Engineer: This site on a Bacillales phosphoserine phosphatase mixes acidic helices with loops bearing aromatic rings and prolines. How can a nanobody cover the nonpolar parts while giving the carboxylates polar partners?

The target is: MDKKQGQLVVVTDFDGTLMHEDVGAMLMQELGVEEKPETKEMLAKFLNKEIGSREWIHESYGQLGGRQEEVNAIADRVSLREGAEKFLDFCKSGGIPVTILSDGMEYYIHRILKRFGVEVDRIIANPIQYDKQGNYMLQVQNKNGACSWCGCCKAGVVRSLKAQGYRVIYIGDGSSDIYGSGFADWVFARSSLARYLEQEQIPFYPFATFHDVMDVLEPQLEQFHNGQAGRRSEIPHAFCKFAAE

The starting nanobody, numbered sequentially like the target, is: QVQLVETGGGLVQPGGSLRLSCTASGFSISDYSLRWVRQAPGKGLEWLSGIYLGYSYTTYADSVKGRFTISRDNAKNTLYLQMNSLQPDDTAVYFCAAIKPPTQPVTSLNARLYYWGQGTQVTVSS

Modelled complex:
Amino acid sequence: MDKKQGQLVVVTDFDGTLMHEDVGAMLMQELGVEEKPETKEMLAKFLNKEIGSREWIHESYGQLGGRQEEVNAIADRVSLREGAEKFLDFCKSGGIPVTILSDGMEYYIHRILKRFGVEVDRIIANPIQYDKQGNYMLQVQNKNGACSWCGCCKAGVVRSLKAQGYRVIYIGDGSSDIYGSGFADWVFARSSLARYLEQEQIPFYPFATFHDVMDVLEPQLEQFHNGQAGRRSEIPHAFCKFAAE
Amino acid sequence: QVQLVETGGGLVQPGGSLRLSCTASGFSISDYSLRWVRQAPGKGLEWLSGIYLGYSYTTYADSVKGRFTISRDNAKNTLYLQMNSLQPDDTAVYFCAAIKPPTQPVTSLNARLYYWGQGTQVTVSS
């Protein structure tokens, strides 16, 4: 109990954040998943927020049964974002646990991390599996009994970590990170997440590489540990069910 | 006036060595995180090496690890890149950069304070 009070934790997205590439997008595009008219319609609904990522994951990853060798080939081509390995070493040396929090497929995350020989303290992603006939077998990670919007309820995970007493450093890049970052103590953002935060005038730390993240954290690490650094207020997205609470 | 000026570039034979210097004026490099970056003809920017503020921690891209050494001399306000075992694919314009990490979060993507040099050409050919 007391050891977690005020303790730092890093929560990082995987696709387009820890990885240079958006692996999920590569899978959908290169394997032709998005070529079906009904899948294109579902993607448009997902992008327009008519459906959440839970339904999109079912539609999209549900098509990958029997195609694991193709998934492997794509996963084997992706790269860590510049500075990512050094950042993970920095966190380990500083006693800062790292959680990967992803709407992506648990399988390719583990494969990619193994290929680079890197480890994190926890991975929370969708344990998508297929039976011998290629049928979708596994549930998404969303544990929120009041909301079935996201495949991985990123807001729920961050809120749980804060309830345990952690101070949360959130690192992300995409639209799903809007939900989780709203409850974090500090946000490092790139890409569409950064544009959203800029548009809404919500303070954040921009980054392009993990060297940029370390440049902020390393000189101020004591202030982050004791809670004196940066913004601490929650600013959840209005579309998230937790924002109404 | 604030500037970074790279020197020490030139023509070198494969297997040779060069030492680049990057001298700052108008600010102290000891207050900044420091980088070497290069741009080969027709290519994008490639990060090579850095010194992080506070811990003097050095890092290297895999492509140059073991061949290049970053260092600084705070008294001369100068950053160095020692380049050994140079190959033709090391041909590029080499830039130094100094970046002041934000001490507070920002609301604009362009709020970061950094300085770049104008670059120095390194050409590796027989």

Analyst: Every structure and binding outcome here is computed rather than measured.

Engineer: What is the expected outcome of S33A+L53N+Y57R+T59Q in the binder?

Analyst: Probably greatly diminished binding, with no reliable pose. Ala33 lacks the hydroxyl that bonded to target Asp215. The other changes put more polar side chains where the binder rested against target Pro219 and Lys86, and Arg57 might repel that lysine.

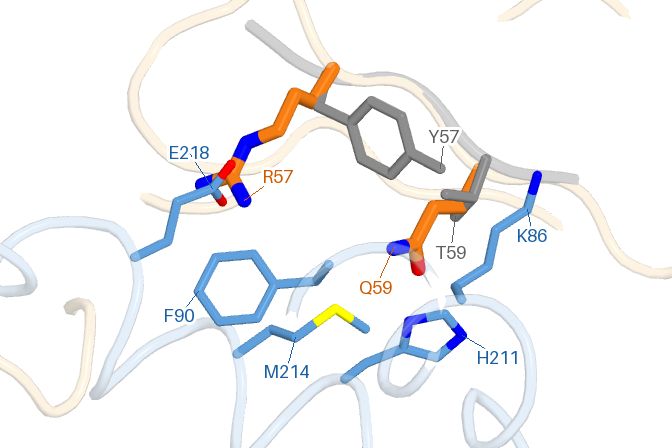
T59Q and Y57R overlaid on the earlier pose near target Lys86 and Phe90, with old side chains gray, new ones orange and target residues blue. Here and below, any dashes link polar atoms that lie close in one sampled model; the text counts only contacts that most of the models share.

Engineer: Would Y52H+Q104Y+L109R+R112Y be a stronger or weaker candidate?

Analyst: Much weaker, the prediction suggests, and its placement is uncertain. Binder Tyr52 hydrogen-bonded to target His211, Leu109 lay against target Phe204, and Arg112 paired with target Asp212. Disturbing all three plausibly costs both packing and charge complementarity.

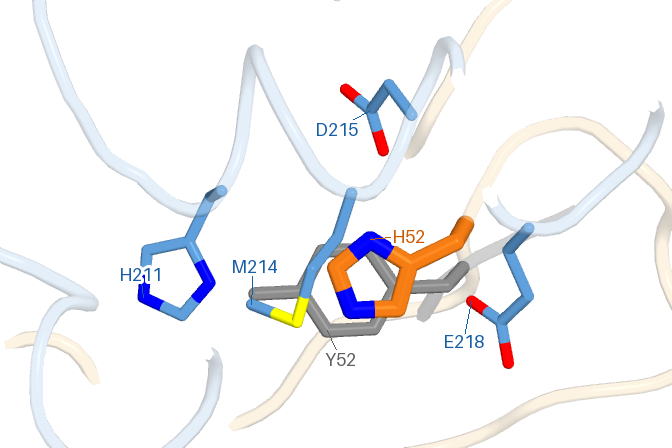
Y52H beside target His211, Met214, Asp215 and Glu218.

Engineer: Does S33M+Q104Y+L109I+R112Q improve, impair or maintain binding?

Analyst: It is predicted to impair it severely, and no dependable complex emerges. Methionine cannot reproduce serine's hydrogen bond to target Asp215, and neutral glutamine cannot form a salt bridge with target Asp212. Neither change can be blamed alone.

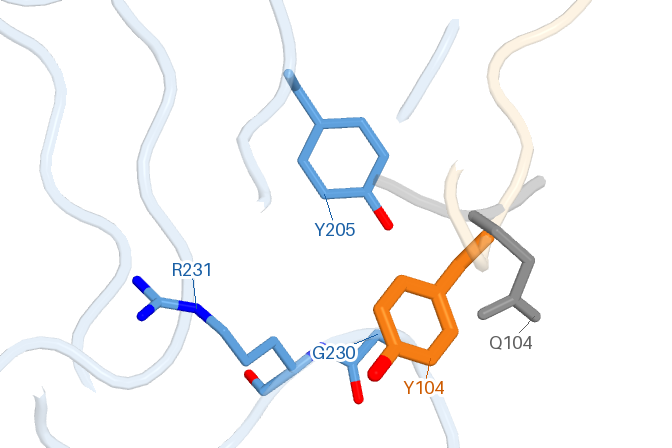
Q104Y overlaid on the earlier pose near target Tyr205, Gly230 and Arg231.

Engineer: What would you expect from S33V+R35Y+L53I+R112G?

Analyst: Expect far weaker binding, without a settled pose. The binder gives up both partners of target Asp215, Ser33 and Arg35, plus the salt bridge to target Asp212. Covering carboxylates without replacing their bonds to water is generally costly.

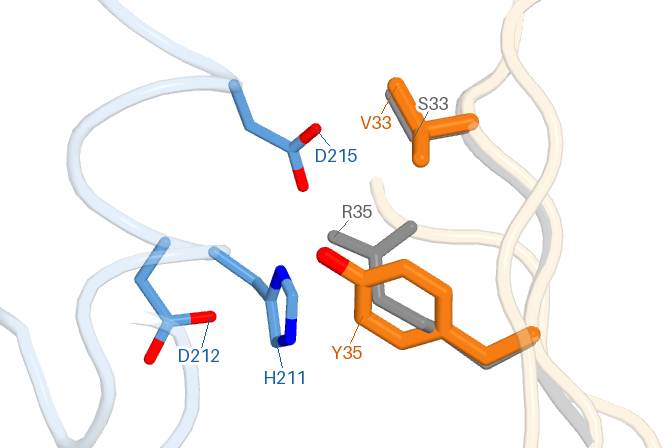
R35Y and S33V overlaid on the earlier pose near target His211, Asp212 and Asp215.

Engineer: What is the likely outcome of P102L+V106T?

Analyst: Improved binding is predicted, making this the best design so far. Binder Leu102 trades contact with target Val216 for Pro206, keeping Tyr205 and the backbone bond to Gln220. Binder Thr106 preserves the backbone pairing with target Phe204. Elsewhere, binder Arg35 and Tyr114 gain contacts with target His211 and Asp212, respectively. Perhaps removing proline's constraint lets the loop settle better.

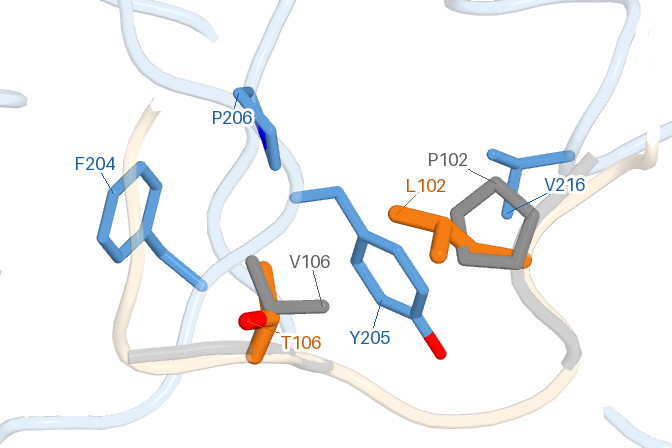
P102L and V106T beside target Phe204, Tyr205, Pro206 and Val216.

Engineer: Would adding G54P+L102T make a stronger or weaker candidate?

Analyst: Far weaker in the prediction, with no trustworthy placement. Threonine offers target Tyr205 and Pro206 less nonpolar surface. Binder Gly54 only grazed the target, but proline there could distort the CDR2 loop.

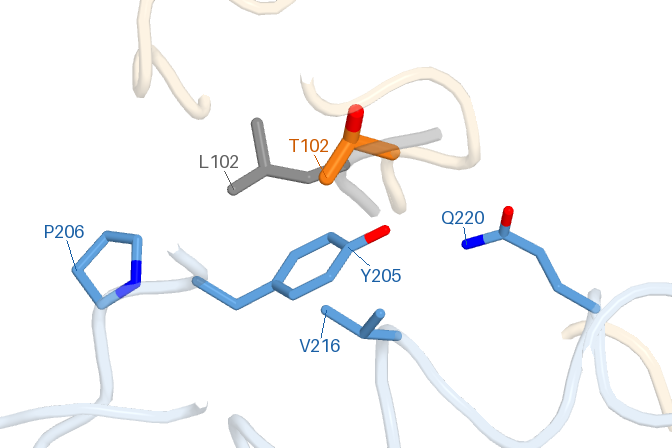
L102T overlaid on the earlier pose near target Tyr205, Pro206 and Gln220.

Engineer: What is your estimate for Y55G+T106V?

Analyst: It likely maintains predicted binding, so neither change is kept. Valine and threonine make the same backbone bond with target Phe204. Binder position 55 loses its ring and its backbone bond to target Glu218, with no evident net cost.

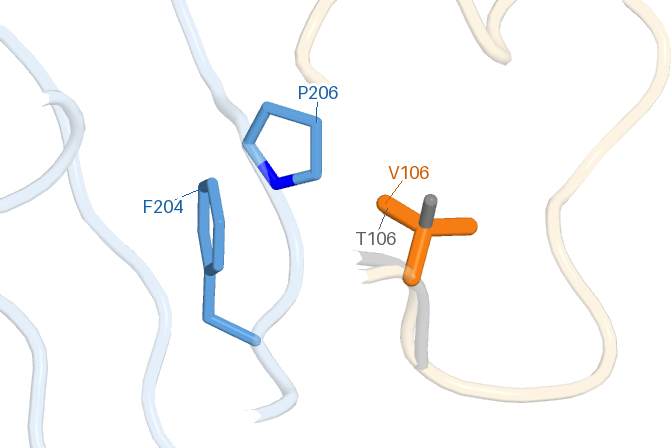
T106V beside target Phe204 and Pro206.

Engineer: What would happen with L53I+L102I?

Analyst: Expect much weaker binding. Binder Ile53 merely brushes target Pro219, where leucine packed. Binder Ile102 still meets target Tyr205 and Pro206 but loses the backbone bond to Gln220, and binder Arg35 leaves target His211. Isoleucine branches nearer the backbone, which may fit poorly at either position.

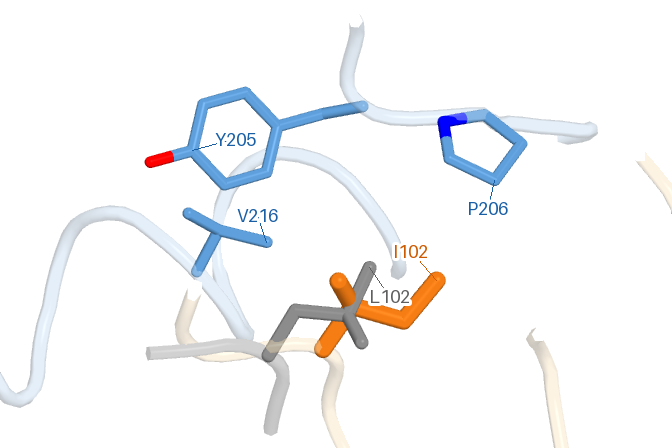
L102I beside target Tyr205, Pro206 and Val216.

Engineer: What outcome is expected for G54H+T59Y+T103H+Q104E?

Analyst: Diminished binding is predicted. His103 gains backbone bonds to target Tyr205 and Gln220, and Tyr59 contacts target His211 instead of Lys86. However, binder Arg35 and Trp47 lose their packing against that histidine, and binder Leu53 loses target Pro219. These losses apparently outweigh the new bonds.

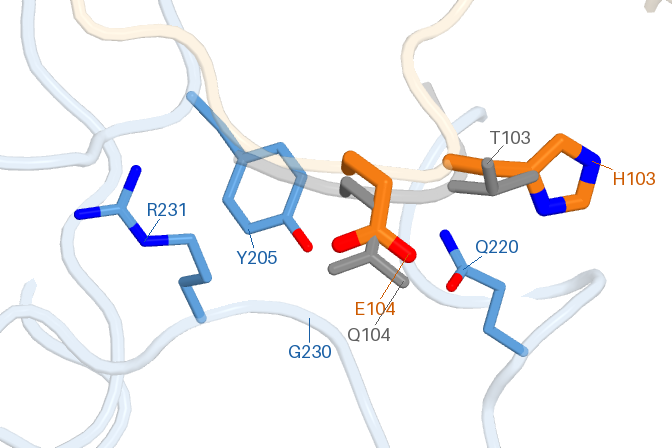
T103H and Q104E near target Tyr205, Gln220 and Gly230.

Engineer: Is Y52F+L53F+S108D+R112Q stronger or weaker?

Analyst: Much weaker, as modelled, and no convincing pose remains. Phe52 lacks the hydroxyl for bonding to target His211, and Gln112 lacks the charge to pair with target Asp212. Binder Asp108 might also repel target Glu198.

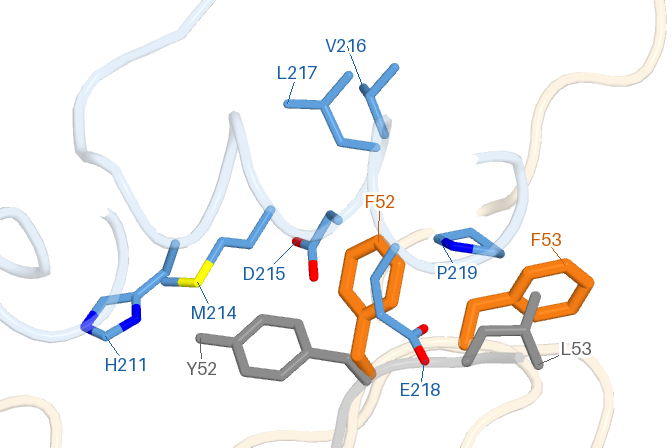
Y52F and L53F overlaid on the earlier pose near target His211, Met214 and Pro219.

Engineer: Does Y55G+Y57L+T106V+L109I improve, impair or maintain binding?

Analyst: It improves predicted binding greatly, and all four changes carry forward. Leu57 nestles against target Phe90 and Glu218, which tyrosine only skimmed. Ile109 shifts from target Phe204 toward Arg195, retaining Ala194 and Glu198. Since Y55G+T106V was neutral, the fit of these two aliphatic side chains is the likelier explanation, though their shares are unknown.

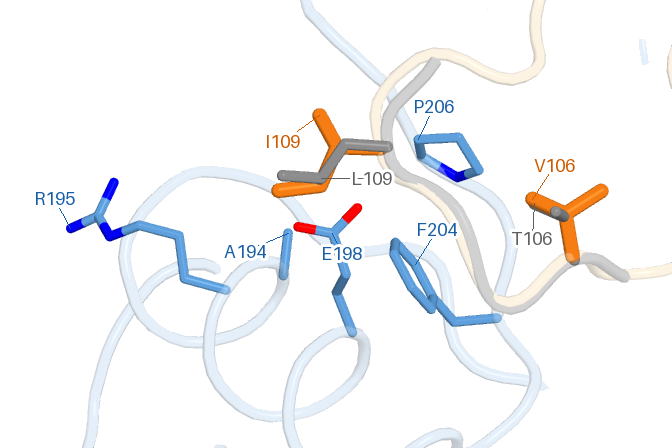
L109I and T106V beside target Ala194, Arg195, Glu198 and Phe204.

Engineer: What would you expect from G54K+L57Y+T107V+I109L?

Analyst: Expect far weaker binding than the best design so far. Tyr57 and Leu109 return, and contact with target Arg195 disappears, although the tyrosine gains a bond to the backbone of target Lys86. Binder Lys54 loses glycine's backbone bond to target Glu218, while Val107 keeps threonine's contacts. The reversions or the loss of glycine could be responsible.

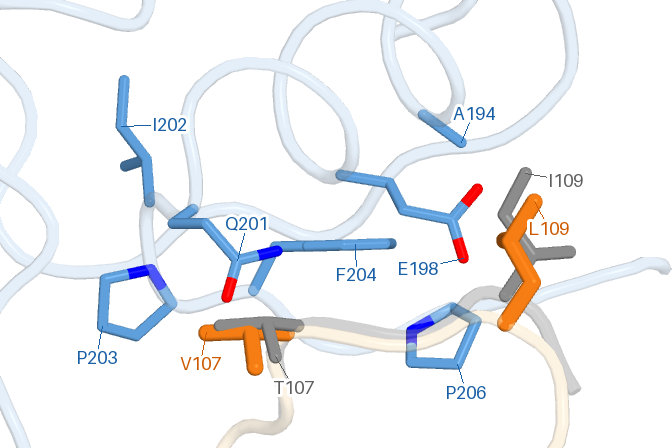
I109L and T107V near target Glu198, Gln201, Pro203 and Phe204.

Engineer: What is the expected outcome of L102Q+I109F?

Analyst: Sharply diminished binding is predicted. Gln102 loses packing with target Tyr205 and the bond to target Gln220, which binder Thr103 picks up. Phe109 abandons target Ala194, Arg195 and Glu198 for Phe204 and Pro206, suggesting that its ring fits poorly against the helix.

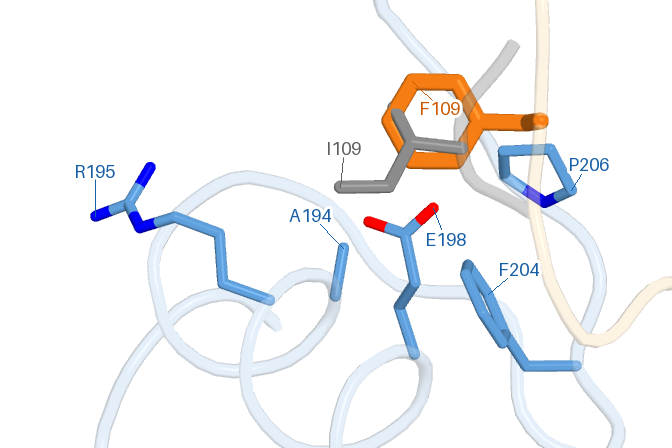
I109F among target Ala194, Arg195, Glu198, Phe204 and Pro206.

Engineer: Would Y32F+T58I be stronger or weaker?

Analyst: Stronger, the prediction suggests, so both are kept. Neither position steadily touches the target before or after, so direct contacts do not explain it. Binder Gly55 and Leu57 gain backbone bonds to target Glu218, possibly through an indirect adjustment of CDR2.

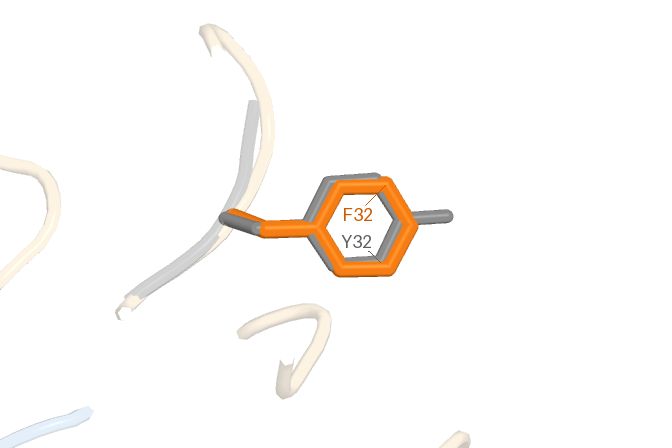
Y32F, with no target residue close enough to be drawn.

Engineer: Which design is best overall?

Analyst: That variant, which carries Y32F+Y55G+Y57L+T58I+P102L+L109I and is predicted to bind far better than the start.

Its sequence is: QVQLVETGGGLVQPGGSLRLSCTASGFSISDFSLRWVRQAPGKGLEWLSGIYLGGSLITYADSVKGRFTISRDNAKNTLYLQMNSLQPDDTAVYFCAAIKPLTQPVTSINARLYYWGQGTQVTVSS

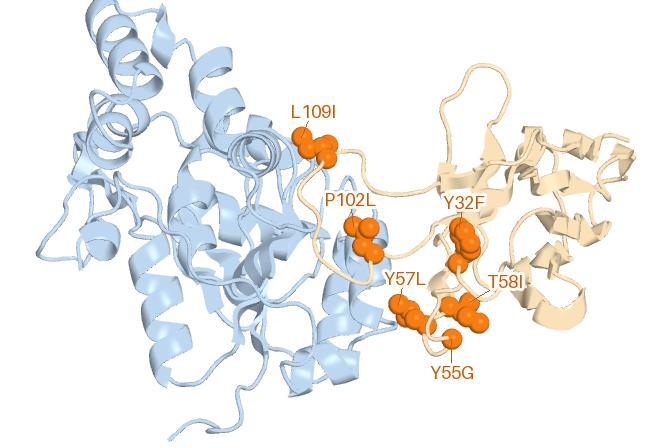
The final complex, with the target pale blue, the binder pale orange and side chains differing from the start as orange spheres.

Engineer: What does this target want from a binder?

Analyst: The predictions favor polar partners for its acidic helix: binder Ser33 and Arg35 for target Asp215, binder Arg112 and Tyr114 for target Asp212, and binder Tyr52 for target His211. CDR2, with glycines at 54 and 55, offers backbone bonds to target Glu218.

Around these, they favor aliphatic side chains of particular shapes. Binder Leu53 meets target Pro219, Leu57 meets target Phe90, Leu102 meets target Tyr205 and Pro206, and Ile109 meets target Ala194 and Arg195. At binder position 106, valine or threonine supports the backbone pairing with target Phe204.

They disfavor variants that strip the aspartates of partners, put polar or beta-branched residues at binder position 102, or place arginine or phenylalanine at 109. Because the changes came in groups, each positional preference remains an inference.